Target, the Rhodomicrobium anti-anti-sigma factor (antagonist of RsbW): MTSTDAKTLELPGTLDIRTVPELKESLVAMLAVSPDLRVIGSDVAIATTPGLQLLMSAACSAEKQGGSLVLVDPSQTLQAAFTDIGCSSLITDWSKADG

Starting design, a 78-residue minibinder: SLEISEEELRALREAVEELRRKKSEGEISEEDFLDLMEVVFEVLDKMLEAVKKEKDPEEKKRLARRYIDAGAYVLGLN

Structure prediction before any mutation:
């Protein structure tokens, strides 16, 4: 249950400008130890563009290191937010990388 | 068009790094930091608005990738 090498990140209920700085620190730390990110999105009830941008940027960075981002169990709010900006295929792609 | 130049993106990244340093050193409050970061994201949102308005699927994909790359660069995720 408790992998301490920070391979899995649970997203907070609010994914916005106030939570981005801490989340960015966590994602940078995870990428320093592994190119593969596993992110759980089930709790996300509010998502705005700073949070979406952070996730997309982290996925891009993981890919540049030869890994990938996997988004586990994205909430309806999170899926709707990505659809609104025209990036719903990212959720699909990230789910397919789980394997 | 409201595209962001490479010079503008570099300036935004430098601004973000300076804001993070000032916050960590106590030179600005957390609230001031968040207010200024909101301005950074408002600039990036110009690119997002271009993505949302674009009707040509290929150009929309191109603009979306630029938006994503710009954010990764500005936020220091490369």
């Amino acid at each position: 249950m408790t992998s301490t090498d920070a391979k899995t990140l649970e997203l907070p209920g609010t994914l916005d400008i106030r939570t981005v700085p801490e989340l960015k620190e966590s994602l940078v730390a995870m990428l320093a130890v592994s190119p593969d990110l596993r992110v759980i999105g089930s709790d996300v009830a509010i998502a705005t563009t700073p949070g979406l941008q952070l996730l997309m940027s982290a996925a891009c960075s993981a890919e540049k290191q030869g890994g990938s981002l996997v988004l586990v169990d994205p909430s309806q709010t999170l899926q709707a937010a990505f659809t609104d900006i025209g990036c719903s295929s990212l959720i699909t792609d990230w789910s397919k990388a789980d394997g | 068009s409201l595209e962001i130049s490479e010079e503008e993106l570099r300036a935004l990244r430098e601004a973000v790094e300076e804001l993070r340093r000032k916050k960590s050193e106590g030179e600005i409050s957390e609230e001031d930091f968040l207010d200024l970061m909101e301005v950074v994201f408002e600039v990036l949102d110009k690119m997002l608005e271009a993505v949302k308005k674009e009707k040509d699927p290929e150009e929309k994909k191109r603009l979306a990738r630029r938006y994503i790359d710009a954010g990764a660069y500005v936020l220091g995720l490369n």

The site was a largely helical surface of the target. Binder helix 2 lay along target I17, R18, P21, T49, P50, Q53 and I85, while helix 3 and the loop after it met target K24, Q53, M56, S57, C60 and S61. All structures and binding changes described here were predicted by computation, and none was observed experimentally. Each candidate carried swaps in the binder and was compared with the reference, the best design up to that point.

With L34→F, the complex was predicted to be about as stable as before. The leucine, on helix 2, rested against target I17 and R18. Phenylalanine kept both contacts and also reached target P21, but the extra reach brought no evident benefit, and the starting design remained the reference.

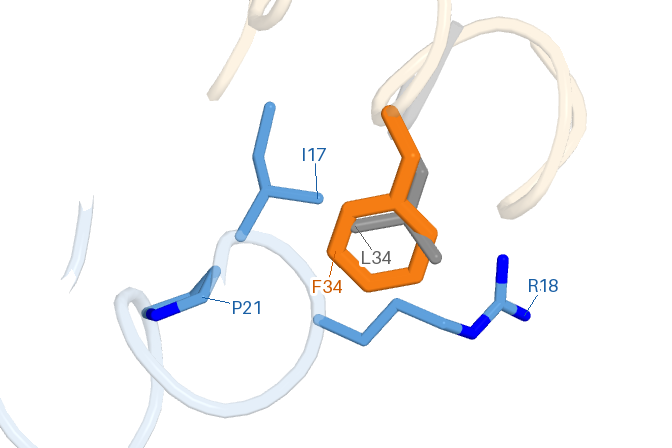
L34→F beside target I17, R18 and P21, with the old side chain in gray, the new one in orange and target residues in blue. Here and below, any dashes link polar atoms that lie close in one sampled model; a bond that most other predictions lack is treated as absent in the text.

Following R20→A + L34→I + E42→R, predicted affinity increased. Alanine on helix 1 removed a positive charge that had sat close to target K24. On helix 2, isoleucine retained the contacts with target I17 and R18, and position 42 had no lasting contact before or after. Relief of charge repulsion was a plausible cause, although no swap was tested alone. All three were carried forward.

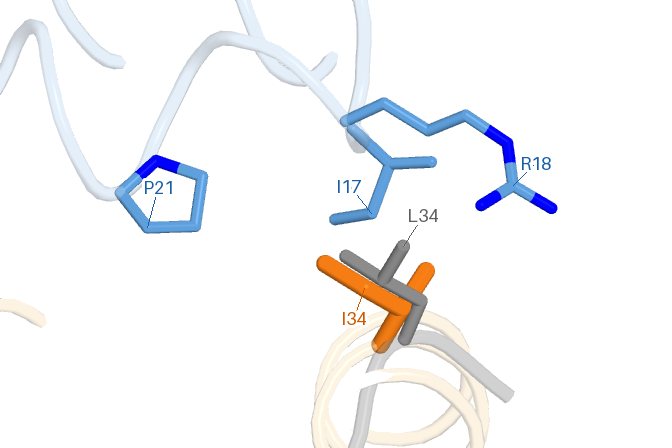
L34→I with target I17, R18 and P21.

The F33→D + D45→E + L77→F candidate was predicted to bind far more weakly than the reference. Binder F33 had covered target P21, D45 had grazed target T49, and the loop residue L77 had lain against target S57. The candidate could not be placed reliably on the target, so its new contacts and the share of each swap were unknown.

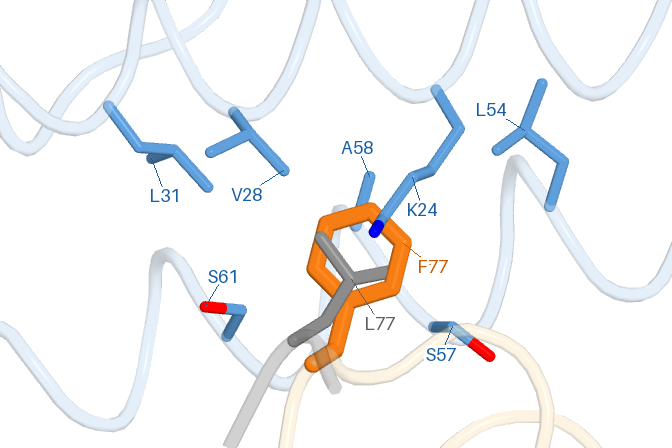
L77→F among target K24, V28, L31, L54, S57, A58 and S61.

Once the binder acquired Y67→P + L75→A, the modelled complex was much less stable. On helix 3, Y67 had hydrogen-bonded to target Q53 and leaned on target M56, while L75 had shared a backbone hydrogen bond with target K24. No dependable bound arrangement emerged. Proline may have distorted the helix, but its effect could not be separated from the shortening of L75.

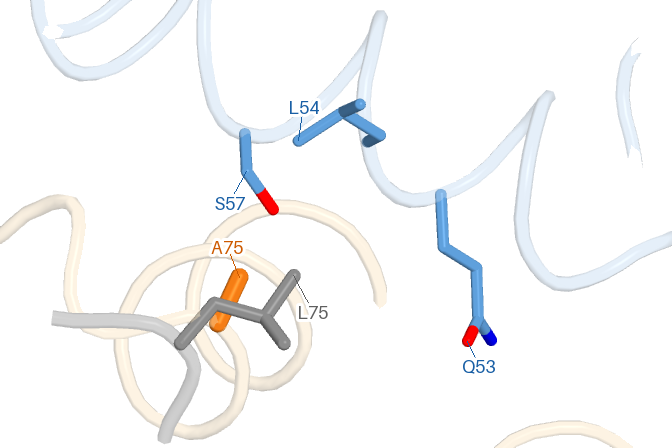
L75→A with target Q53, L54 and S57.

With G71→Q, computed affinity decreased. The glycine on helix 3 had only brushed target Q53 and S57, whereas glutamine pressed against target Q53 and M56 and hydrogen-bonded to the Q53 backbone. The added contacts did not explain the loss; possibly the helix lay too close to the target to house a long side chain comfortably.

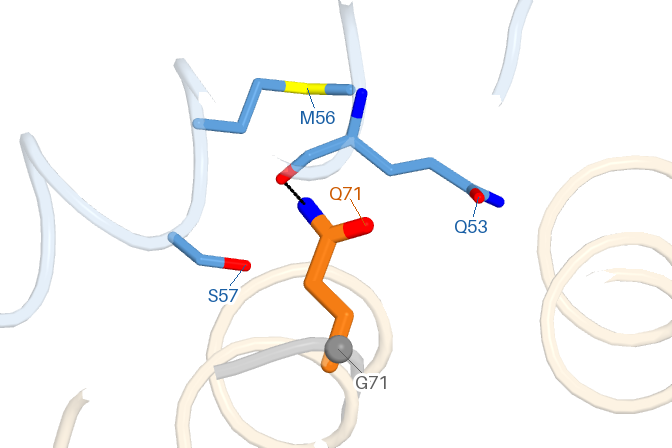
G71→Q facing target Q53, M56 and S57.

For K23→R + M37→Y, predicted binding was stronger than that of the reference. Methionine on helix 2 had touched only target I17, while tyrosine spanned I17 and P21. Position 23 on helix 1, previously out of contact, now skimmed target P21 as well. Aromatic rings sit well against proline, which may have contributed, though neither swap was isolated. This candidate became the reference.

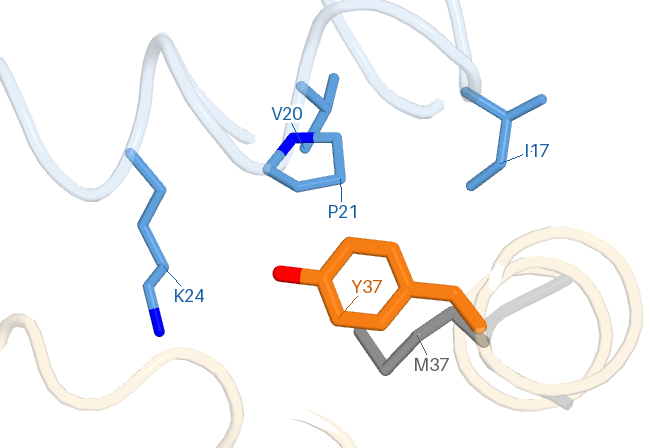
M37→Y with target I17, V20, P21 and K24.

When the binder took on F33→D + Y37→F + R65→K, the complex was predicted to be far less stable. Both helix 2 rings had contacted target P21, and R65 on helix 3 had lightly touched target C60. No trustworthy placement was obtained. Two swaps were conservative, so suspicion fell on F33→D, which again put a charge where a ring had met a nonpolar surface.

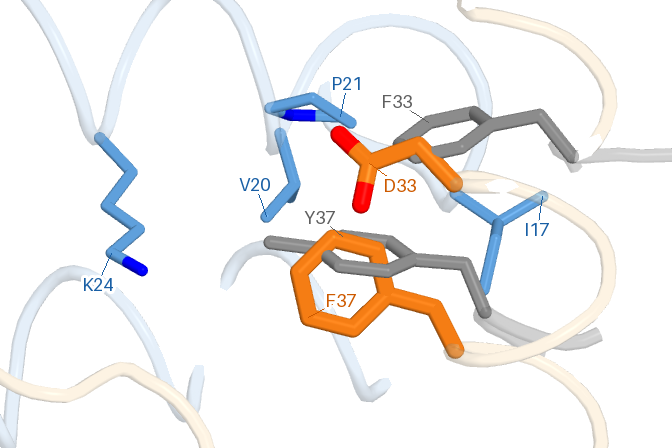
Y37→F and F33→D near target I17, V20, P21 and K24.

After D45→I + A72→V + L77→S, expected affinity fell sharply. Isoleucine replaced a hydrogen bond to target T49 with simple packing, and valine on helix 3 added target M56 to its neighbours but lost a backbone hydrogen bond with target S57. Serine gave up the loop's hold on target S57 and S61. Elsewhere, binder F41 left target I17, and new contacts from binder Y67 and L75 to target Q53 evidently did not compensate.

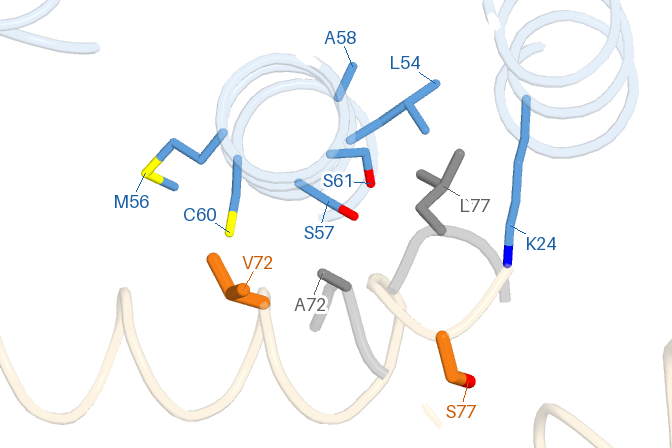
A72→V and L77→S with target K24, L54, M56, S57, A58, C60 and S61.

The L77→Q candidate was computed to bind much less strongly than the reference. Leucine had nestled against target S57, with a backbone hydrogen bond to target S61; with glutamine, the binder's position became uncertain. Because glutamine is similar in size but polar, this single swap suggested that the loop depended on a nonpolar side chain to seat it.

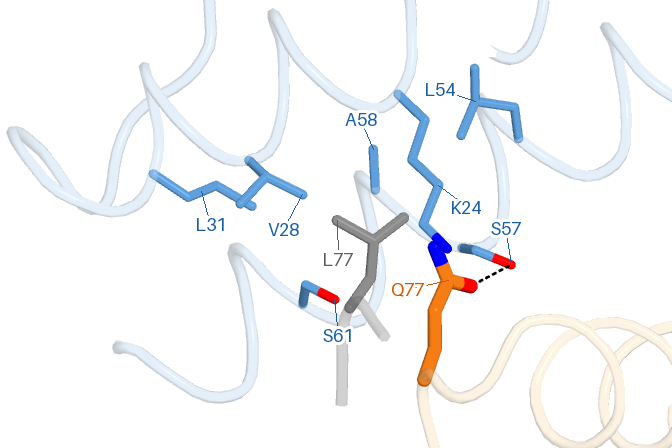
L77→Q among target K24, V28, L31, L54, S57, A58 and S61.

With Y37→M + K60→R + G71→A in the binder, the modelled complex was far less stable. Methionine kept target I17 but lost P21, binder position 60 stayed clear of the target, and alanine only grazed target S57. Binder D45 lost its hydrogen bond to target T49, and binder Y67 and I68 lost packing against target Q53 and M56, respectively. New polar contacts, including a salt bridge from binder D69 to target K64, apparently could not offset these losses.

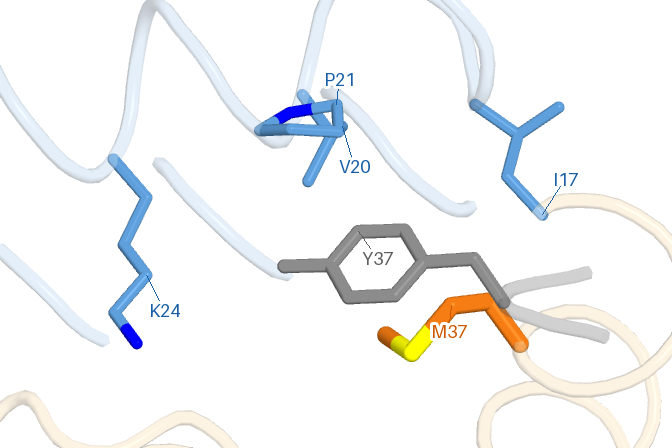
Y37→M with target I17, V20, P21 and K24.

In the case of E38→F + I68→N, predicted affinity dropped steeply. Position 38 on helix 2 touched target I17 with either side chain. On helix 3, asparagine kept target M56 and gained a backbone hydrogen bond with target S57, but lost the isoleucine's contact with target C60. The bond from binder D45 to target T49 also disappeared. Burying an amide against nonpolar residues may have been costly, although the phenylalanine could not be excluded.

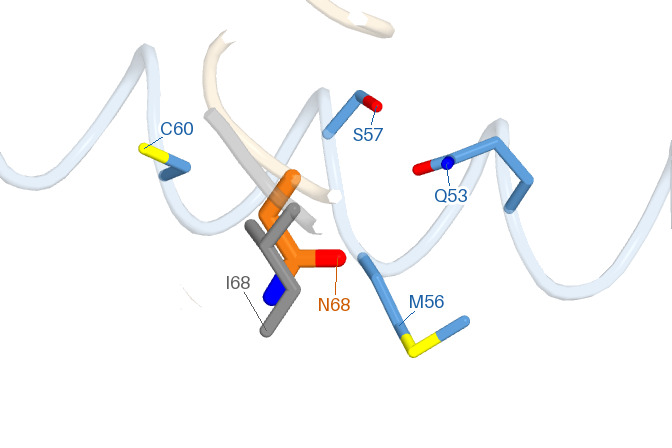
I68→N facing target Q53, M56, S57 and C60.

For Y67→F, modelled binding was weaker than that of the reference. The ring still lay against target Q53 and M56, but binder L75 lost its backbone hydrogen bond with target K24. Only a hydroxyl had been removed. Tyrosine hydrogen-bonded to target Q53 in some other models, though not in this reference, so a polar role for that group remained tentative.

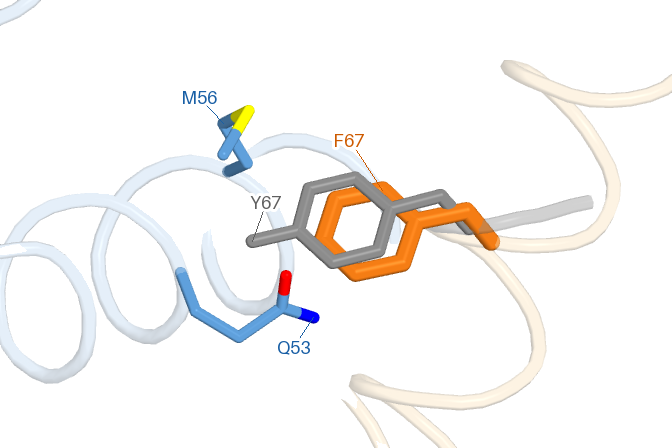
Y67→F against target Q53 and M56.

Once E31→L + F33→N was introduced, the complex was expected to be much less stable. On helix 2, E31 had formed a salt bridge with target R18, and F33 had rested on target P21. Leucine cannot pair with a charge, and asparagine offers little nonpolar surface. Either loss could have mattered, and no reliable bound structure was available to distinguish them.

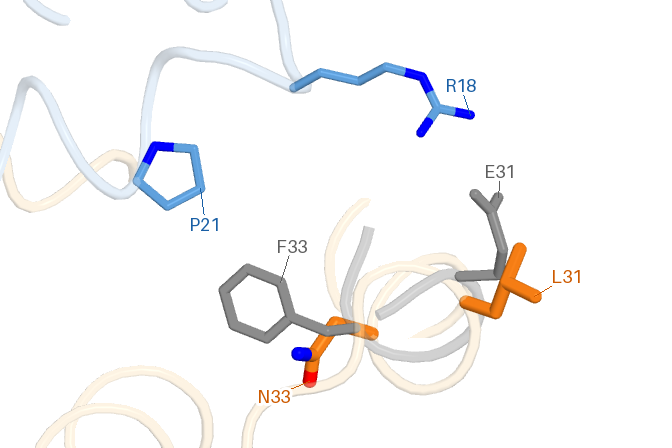
E31→L and F33→N, laid onto the reference's pose, with target R18 and P21.

Following G71→A + A72→F, computed affinity decreased greatly. These small helix 3 residues had sat directly opposite target S57, with A72 making a backbone hydrogen bond to it and also touching target C60. The candidate found no convincing position on the target. Added bulk probably obstructed the close approach of the helices.

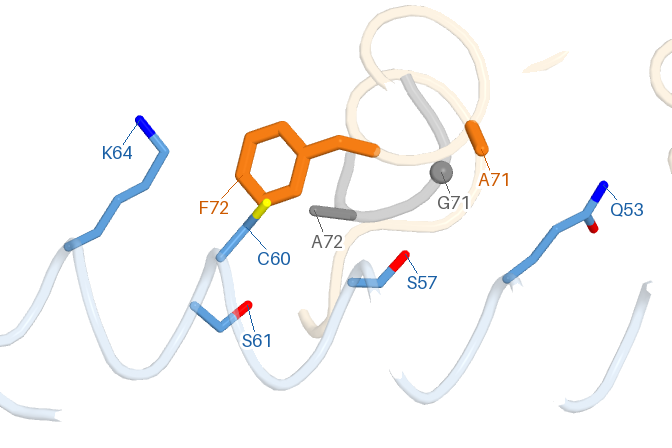
A72→F and G71→A with target Q53, S57, C60, S61 and K64.

The L77→G candidate was predicted to bind far less strongly than the reference. Glycine removed the side chain that had lain on target S57, and the binding arrangement was again unresolved. Since glycine could in principle retain a backbone hydrogen bond with target S61, the result pointed, as glutamine had, to the leucine side chain itself.

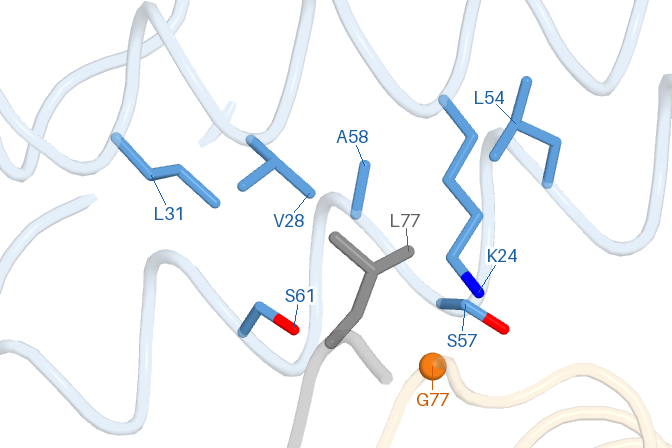
L77→G among target K24, V28, L31, L54, S57, A58 and S61.

When the binder acquired A64→L, the modelled complex was more stable. Alanine on helix 3 had made no persistent contact, whereas leucine reached target C87, and binder Y67 gained a hydrogen bond to target Q53. The longer nonpolar side chain probably filled unused space beside the existing interface. The swap was carried forward.

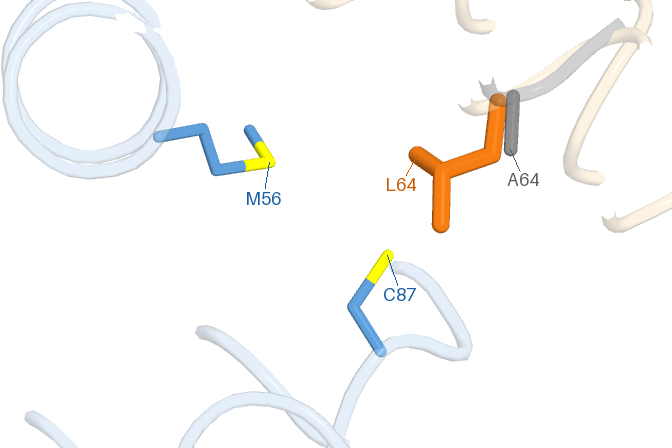
A64→L with target M56 and C87.

With L64→E + G71→I, predicted affinity fell by a wide margin. Glutamate exchanged the leucine's packing against target C87 for glancing contacts with target G86, C87, S89 and L90. Isoleucine, in place of the lightly touching glycine, engaged target Q53, M56 and S57, and binder D45 switched its hydrogen bond from target T49 to Q53. A charge at a nonpolar contact and crowding at position 71 may both have contributed. The reference was retained.

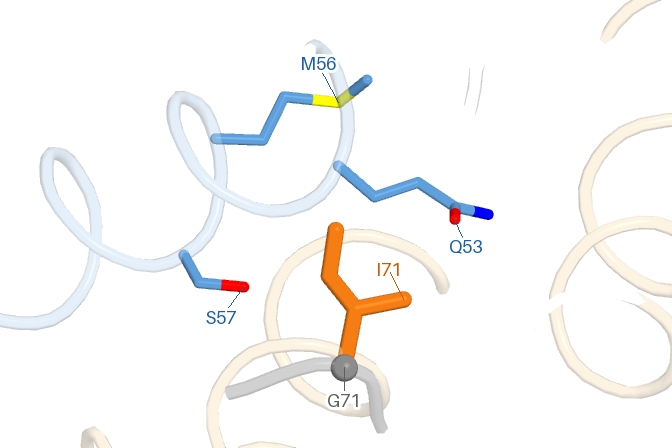
G71→I facing target Q53, M56 and S57.

The best design overall carried R20→A + K23→R + L34→I + M37→Y + E42→R + A64→L. It was predicted to bind far better than the starting design, and its interface was modelled with confidence.

Final design: SLEISEEELRALREAVEELARKRSEGEISEEDFIDLYEVVFRVLDKMLEAVKKEKDPEEKKRLLRRYIDAGAYVLGLN

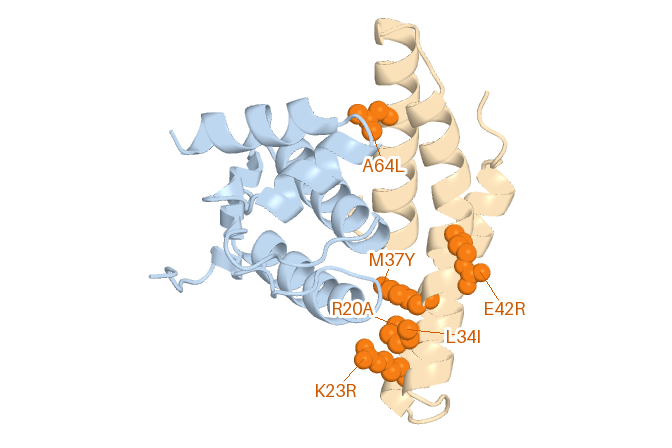
The whole final complex, with the target in pale blue, the binder in pale orange and side chains that differ from the start as orange spheres.

Taken together, the predictions favored a mostly nonpolar binding face built from two helices and a loop. On binder helix 2, aromatic F33 and Y37 covered target P21, while I34, Y37, E38 and F41 surrounded target I17. Position 34 accepted leucine, phenylalanine or isoleucine. Farther along, binder D45 supplied a hydrogen bond to target T49, and binder L48 and K52 met target I85. On helix 3, the predictions favored leucine at 64 against target C87, tyrosine over phenylalanine at 67 beside target Q53, and nonpolar I68 against target M56 and C60. Binder L75 lay on target K24 and L54, and binder L77 on target V28 and S57.

The clearest things to avoid, each shown by a single swap, were glutamine or glycine at binder position 77, glutamine at 71 and loss of the hydroxyl at 67. Combined swaps argued less directly against polar residues at 33 and 68, negative charge at 64, proline within helix 3, added bulk at 71 and 72, and positive charge near target K24. Extra contacts alone did not ensure better predicted binding: the predictions favored larger side chains where there appeared to be room, and glycine and alanine where helix 3 passed close to target S57.